# Mutations at the interface between a minibinder and ferrous iron transport protein A

## The starting design

The starting design is an 86-residue minibinder that rests its first strand, its helices and nearby loops against bacterial ferrous iron transport protein A. All structures and effects on binding described here are computational judgements of a predicted interface, and none is measured.

Target sequence: MQKPCQSETCNVCQSPSTCALNTLGIGCRGNVVSVSGDSEVRRRLLEMGFCNGATVEVIRRAPLGDPIEFRLRGYHLSLRGEQAKHVTIAQT

Starting binder sequence: GGPPGDWEIFVPPNPEEYGSEDNLPVLVIVRFKGRTYRAIMTYKDYNRLFTLSFDEAKELLKDMLREQLGNEDFDADEFVDSNYPR

Modelled complex:
């Protein structure tokens, strides 16, 4: 059962429901649409598993503003918000 | 324009299965000024990053990086302060 999500916090209500991963609310989920950034940033994110179609869930956020803990393909990792902003997701 | 440095944290899968999860090593990859460093923090300290105040979390991060990378050409205070100025 999918948890209710505060999807409206993505600040993109006037367009299709995509947003940067770093803006997705705690407990919300999305599918990866694309990864941006320079070639090194993109390579690292793709190696971590942020491939097109992968499901990502936001687990928690640190008071520093990052890291942000994500669940990706059944395991957990944390990224800085500046890294996560390069992942575009379609909210589910 | 991103921040002056980056860090990534890889949490072991199913940490509850290890019996003493507070001491599980959590890998932290730090990138700063064109160099990449590896540091280890305990799962306990990793969890504390999510509950401590802003200033307390900054100090925890600095302490861990000083301890882990003190022998490297790496300034933990500079890294944390430049990436988390307030």
């Amino acid at each position: 059962m999918q948890k209710p999500c505060q999807s409206e916090t993505c600040n993109v209500c006037q367009s299709p429901s995509t947003c940067a991963l770093n803006t997705l609310g705690i407990g919300c989920r999305g599918n990866v649409v694309s990864v941006s950034g320079d070639s090194e940033v993109r390579r690292r994110l793709l190696e971590m598993g942020f491939c097109n179609g992968a499901t990502v869930e936001v687990i928690r956020r640190a008071p520093l503003g990052d890291p942000i803990e994500f669940r990706l393909r059944g395991y957990h990792l944390s990224l800085r918000g500046e890294q996560a902003k390069h992942v575009t997701i379609a909210q589910t | 324009g991103g921040p002056p440095g980056d860090w990534e944290i890889f949490v072991p899968p199913n940490p509850e299965e290890y019996g003493s999860e507070d001491n599980l090593p959590v890998l932290v990859i730090v990138r700063f000024k064109g160099r990449t460093y590896r540091a280890i923090m305990t799962y306990k300290d990793y969890n504390r990053l999510f509950t401590l105040s802003f200033d307390e979390a900054k100090e925890l991060l600095k302490d861990m990086l000083r301890e882990q990378l003190g022998n490297e050409d790496f300034d933990a205070d500079e890294f944390v302060d430049s990436n988390y100025p307030r």

The binder's first strand pairs with a target strand through a backbone hydrogen bond from binder I9 to target S78. Nearby, binder D6 and E8 form salt bridges with target R44, and binder W7 lies against target P67 and R80. From the binder's first helix, Y46 hydrogen bonds to target E69 and S78, while F50 covers target R60, R61, A62 and E69. The second helix meets target L64, and binder N83 in the third hydrogen bonds to target R80.

Every mutation is in the binder. Each mutant is built from and compared with the best design so far, called the incumbent.

## G5D and I40T

Following G5D and I40T, the binder is predicted to hold the target about as tightly as the incumbent. Loop position 5 loses its backbone hydrogen bond to target R80, and binder K58 leaves target L64, apparently at little net cost. Position 40, in the third strand, has no stable target contact with either side chain. Neither mutation is kept.

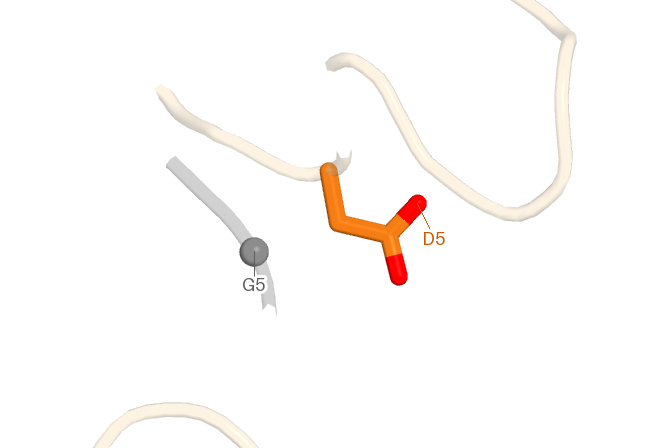
G5D is shown with the old residue in gray and the new in orange; target residues, blue in the close-ups, are too distant to appear here. Throughout, dashed lines are the polar contacts of just the one model drawn; the discussion ignores those that don't recur across predictions.

## E8R and F50N

With E8R and F50N, predicted binding drops sharply, and the pair is discarded. The mutant cannot be placed reliably on the target, so only the old contacts offer clues. Arginine puts a positive charge where binder E8 paired with target R44, and asparagine removes the ring that covered target R60 through A62. Either could be responsible.

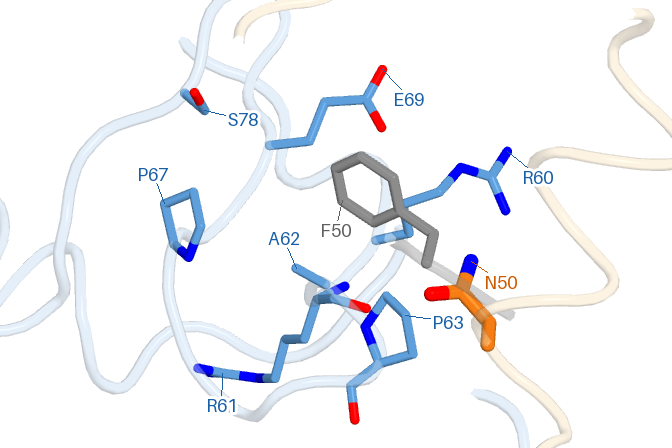
F50N is shown with target R60, R61, A62, P67 and E69.

## F50H and N83H

The F50H and N83H mutant behaves as a weaker binder in the prediction and is not kept. Its position on the target is uncertain. Histidine is smaller and more polar than binder F50, and it may also fail to reproduce the hydrogen bonds from binder N83 to target R80. The two effects cannot be separated.

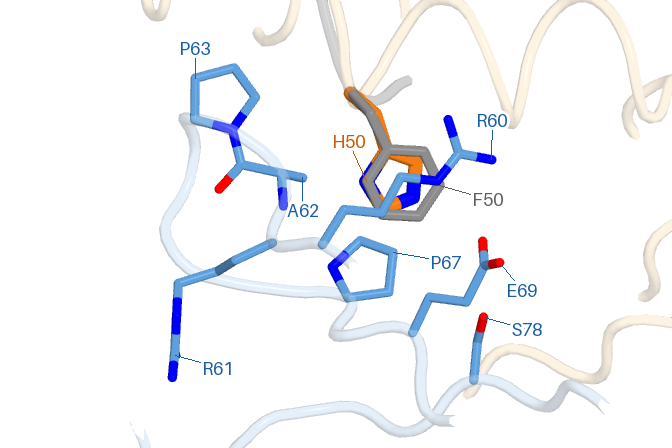
F50H is shown beside target R60, R61, A62, P67 and E69.

## Y46L and N83H

Following Y46L and N83H, the binder is expected to bind less tightly, so the incumbent stands. Leucine lacks the hydroxyl with which binder Y46 bonded to target E69 and S78, and it only grazes S78. Binder H83 likewise retains just a glancing contact with target R80. Binder F50 gains target P67, but binder G5 and D6 lose their bonds to target R80 and R44, respectively. This combined loss of polar contacts plausibly explains the decline.

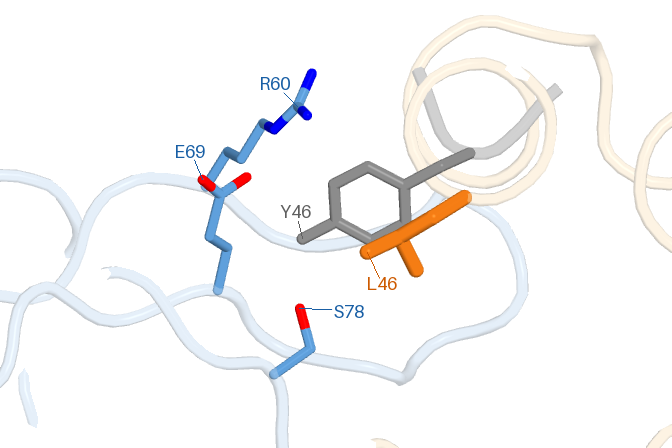
Y46L is shown with target R60, E69 and S78.

## D6F and E8S

With D6F and E8S, modelled binding goes down, and neither mutation is retained. Both acidic partners of target R44 disappear, and their replacements contribute little: binder F6 skims target R80 and Q83, and the short S8 scarcely reaches target M48 and S78. A new salt bridge from binder R31 to target E40 does not appear to compensate.

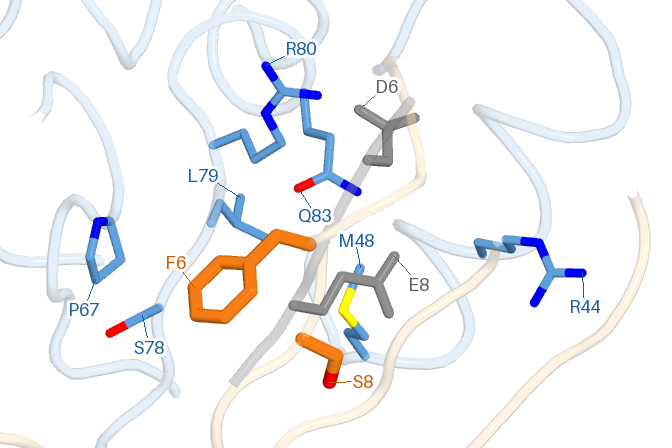
D6F and E8S are shown with target R44, M48, S78, R80 and Q83.

## L52Y

The L52Y mutant behaves as an improved binder in the prediction and becomes the incumbent. Position 52 lies in the loop between the binder's first two helices, where leucine and tyrosine alike only brush target P63. The contacts do not explain the gain.

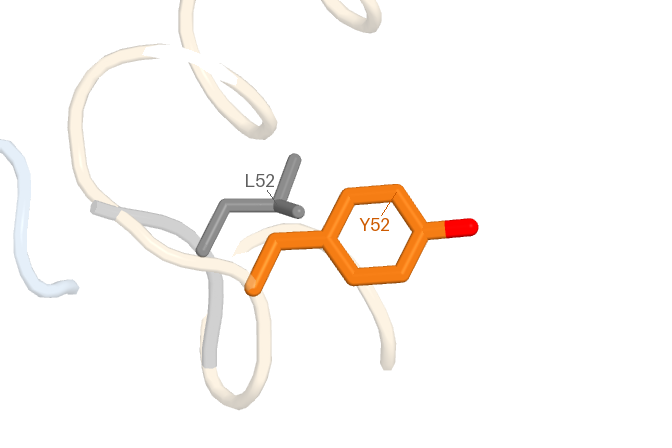
L52Y is shown with no target residue near enough to be drawn.

## E8M

Following E8M, the binder is predicted to bind less tightly, and the L52Y design remains the incumbent. Binder E8 forms a salt bridge with target R44, hydrogen bonds to target Q83 and lies against target M48 and L79. Methionine keeps only the contact with M48, suggesting that the carboxylate is useful in this arrangement of the strand.

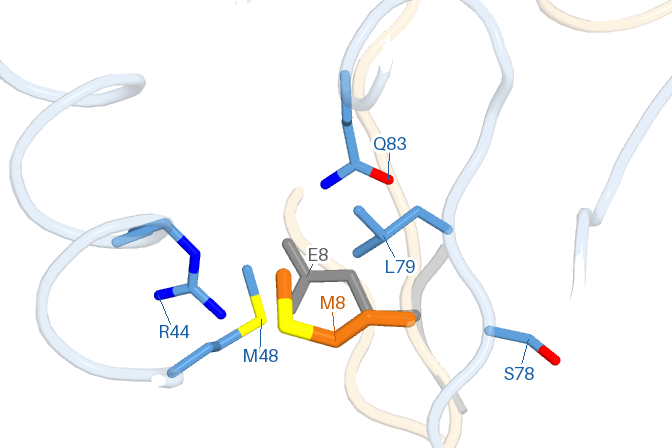
E8M is shown among target R44, M48, S78, L79 and Q83.

## W7Y and E8M

With W7Y and E8M, predicted binding goes up, and both mutations enter the incumbent. Whereas binder W7 lay against target P67 and R80, Y7 sits on the helical residues V41, R44 and Q83 of the target. Binder M8 makes only marginal contacts, and binder Y46 gains packing against target S78. Binder P3 leaves target E82, and binder D6 loses its salt bridge to target R44.

Because E8M alone is unfavorable, the tyrosine makes the difference in this background, probably by letting the strand settle differently and cover target R44 with a ring. Whether W7Y would help without E8M is untested.

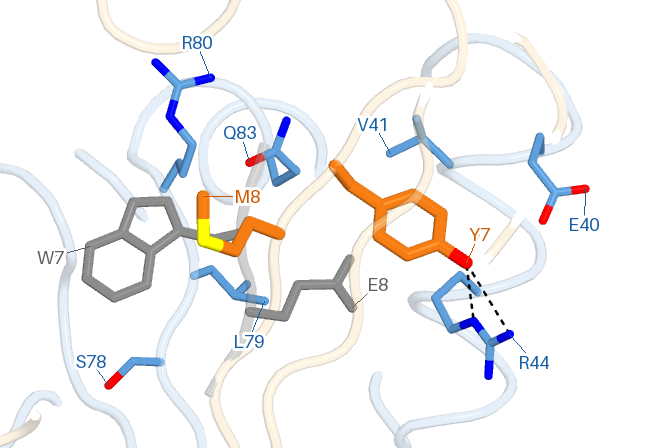
W7Y and E8M are shown with target V41, R44, S78, L79, R80 and Q83.

## P12Q and L49E

The P12Q and L49E mutant is modelled as a severely compromised binder and is rejected. No dependable bound arrangement emerges. In the incumbent, binder P12 follows the first strand and rests on target H76, while binder L49 in the first helix meets target P67. Both mutations put polar groups at nonpolar contacts, and losing proline may also loosen the loop.

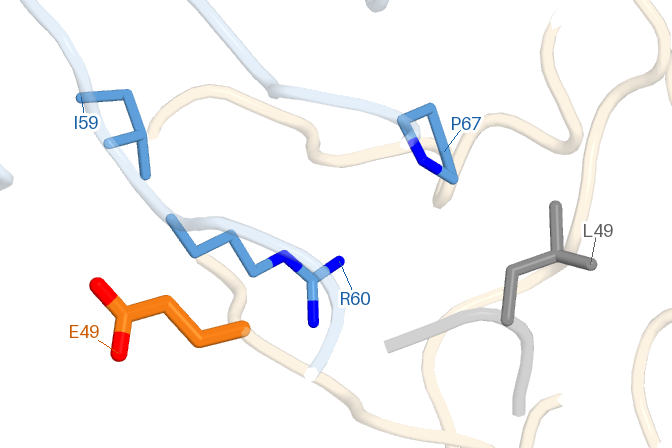
L49E, overlaid on the earlier design's pose, is shown with target I59, R60 and P67.

## I29L and F54R

Following I29L and F54R, the binder is expected to bind more tightly, and both mutations are carried forward. Position 29, in the second strand, goes from no stable contact to a light touch on target R44. In the second helix, binder R54 lies against target L64 as the phenylalanine did, presumably using the aliphatic part of its side chain. These small differences do not reveal which mutation supplies the gain.

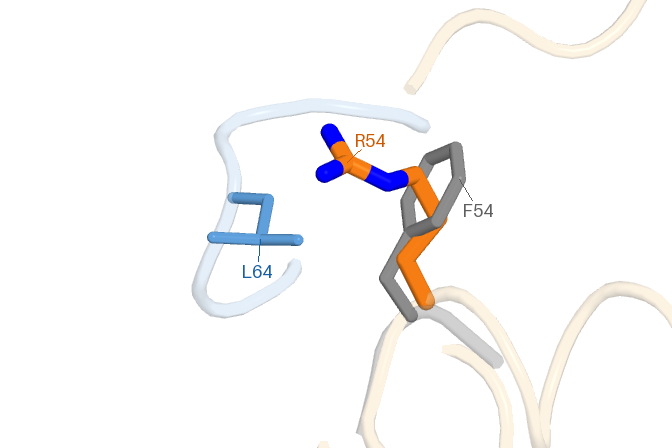
F54R is shown beside target L64.

## I9E

With I9E, computed binding falls steeply, and isoleucine is retained. In the incumbent, this first-strand residue sits against the hydrophobic target residues M48 and L79. Glutamate keeps those neighbors and adds a salt bridge to target R44, while binder G5 and Y84 gain contacts with target D38 and D66, respectively. The likely explanation is that removing water from a carboxylate at this position costs more than the added contacts return.

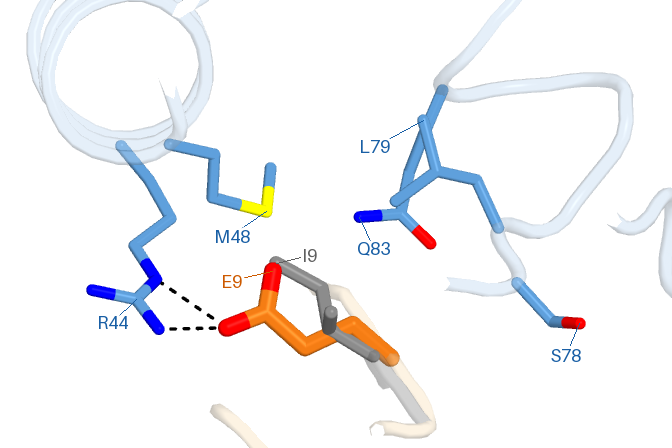
I9E is shown with target R44, M48, S78, L79 and Q83.

## L49E and F50D

The L49E and F50D mutant behaves as a much poorer binder in the prediction and is dropped. It has no reliable placement on the target. Binder L49 only skirts target A62 and P63 in this incumbent, but binder F50 spans target R60, R61, A62, P67 and E69. Despite the nearby arginines, adjacent acids probably sacrifice this packing and may repel target E69.

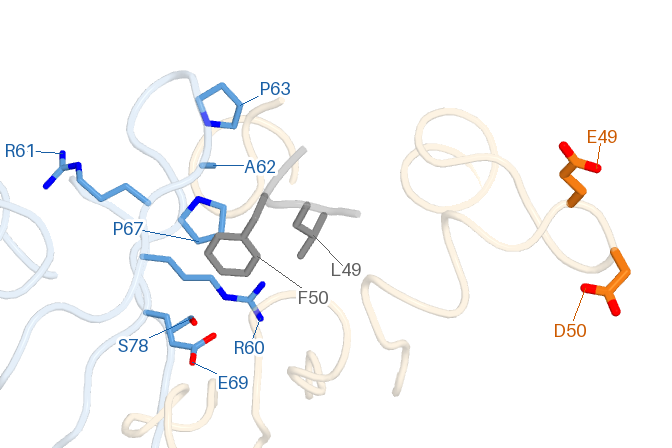
L49E and F50D, overlaid on the earlier design's pose, are shown with target R60, R61, A62, P63, P67 and E69.

## D22E

Following D22E, the binder is predicted to bind about as tightly as the incumbent, which stays in place. The mutation lengthens a loop side chain without altering its charge, and neither version makes a lasting contact with the target.

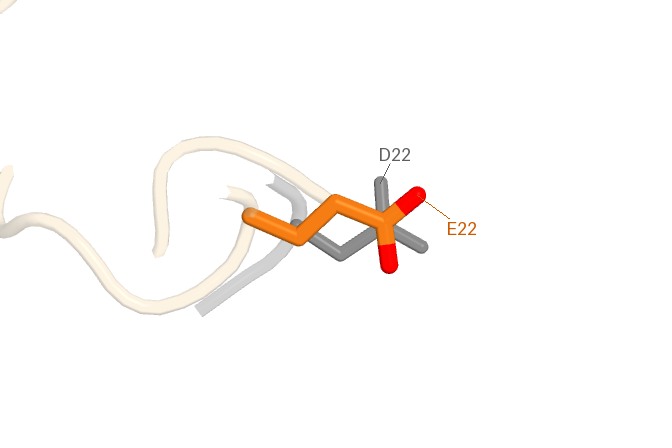
D22E is shown with no target residue within drawing distance.

## D6F and Y7E

With D6F and Y7E, predicted binding declines greatly, and both mutations are set aside. The mutant's bound position is unresolved. Binder D6 is by now peripheral, just reaching target V41 and Q83, whereas binder Y7 hydrogen bonds to target R44 and lies against both it and Q83. Loss of the ring is a plausible cause, although D6F may contribute.

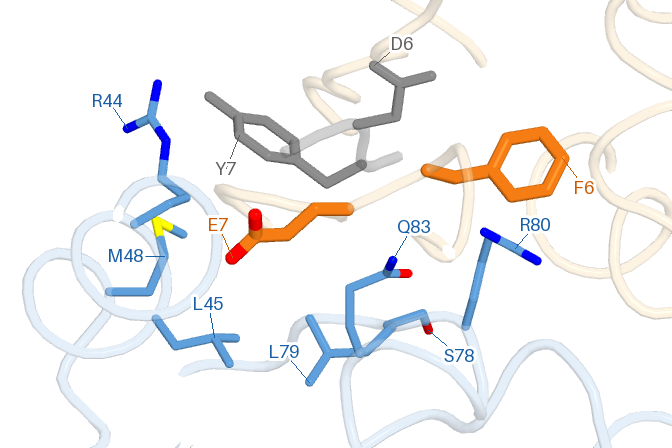
D6F and Y7E, overlaid on the earlier design's pose, are shown with target R44, M48, R80 and Q83.

## R54Y

The R54Y mutant is modelled as roughly equivalent to the incumbent, so arginine stays. Tyrosine maintains the contact with target L64, and binder Y84 gains one with target D66. Phenylalanine, arginine and tyrosine all reach L64 from this position, which suggests that side-chain surface matters here more than positive charge.

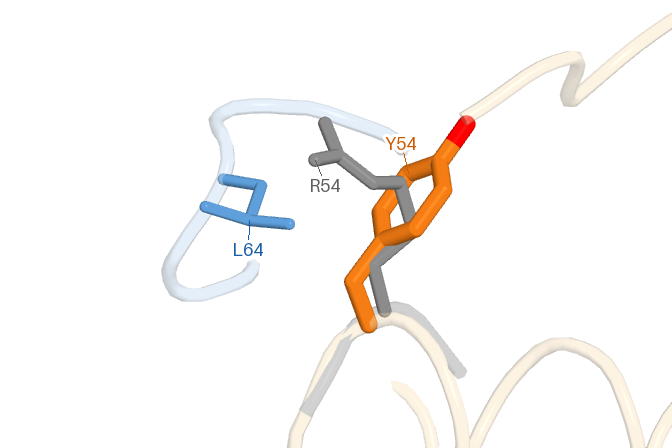
R54Y is shown next to target L64.

## Y7G

Following Y7G, the binder is expected to bind far less tightly, and tyrosine is kept. Glycine loses the hydrogen bond and packing with target R44, leaving only a faint contact with target Q83. This single mutation isolates the importance of binder Y7, although glycine's flexibility may also unsettle the strand.

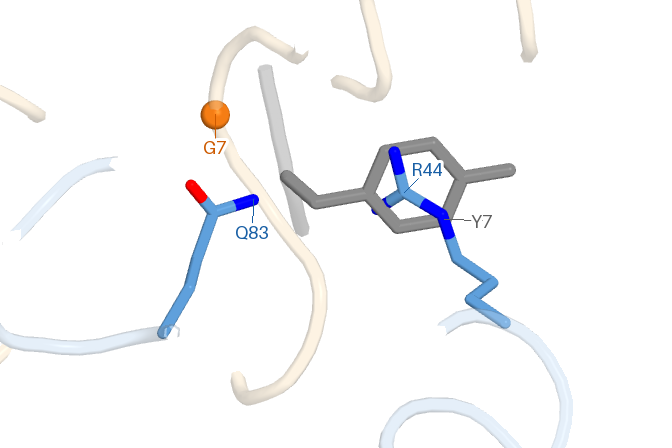
Y7G is shown with target R44 and Q83.

## The design with W7Y, E8M, I29L, L52Y and F54R

The best design carries W7Y, E8M, I29L, L52Y and F54R. It is predicted to bind far better than the starting design, and its interface is modelled with confidence.

Final binder sequence: GGPPGDYMIFVPPNPEEYGSEDNLPVLVLVRFKGRTYRAIMTYKDYNRLFTYSRDEAKELLKDMLREQLGNEDFDADEFVDSNYPR

Its first strand appears to have slipped by one residue along the target. Binder F10 now makes the backbone hydrogen bond to target S78, while binder I9 faces target M48 and L79. In the following loop, binder P12 and P15 rest on target H76, and binder E16 forms a salt bridge with target R71.

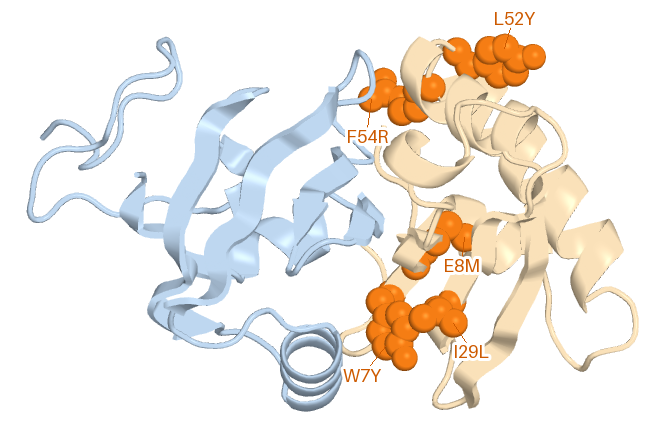
The final complex is shown with the target in pale blue, the binder in pale orange and the side chains that differ from the start as orange spheres.

## What this target wants from a binder

The predictions favor a binder strand paired with target S78, carrying tyrosine at position 7 against target R44 and Q83 and a hydrophobic side chain at position 9 against target M48 and L79. Single mutations support both side-chain choices. The preference at binder position 8 depends on context: glutamate is better than methionine beside W7, but methionine is accommodated beside Y7.

On the binder's first helix, the predictions favor a nonpolar ring at position 50 over target R60 through A62, and a hydrogen-bonding tyrosine at 46 for target E69 and S78. These preferences rest on paired mutations, as do those for binder P12 against target H76 and binder N83 against target R80. Tyrosine is favored over leucine at binder position 52 for unclear reasons, and either arginine or tyrosine at 54 can cover target L64.

The predictions disfavor removing the ring at binder position 7, placing an acid at 9, and the tested combinations that make 49 or 50 polar or acidic. Although the target site is rich in arginine, they favor preserving aromatic and hydrophobic packing over trading it for negative charge.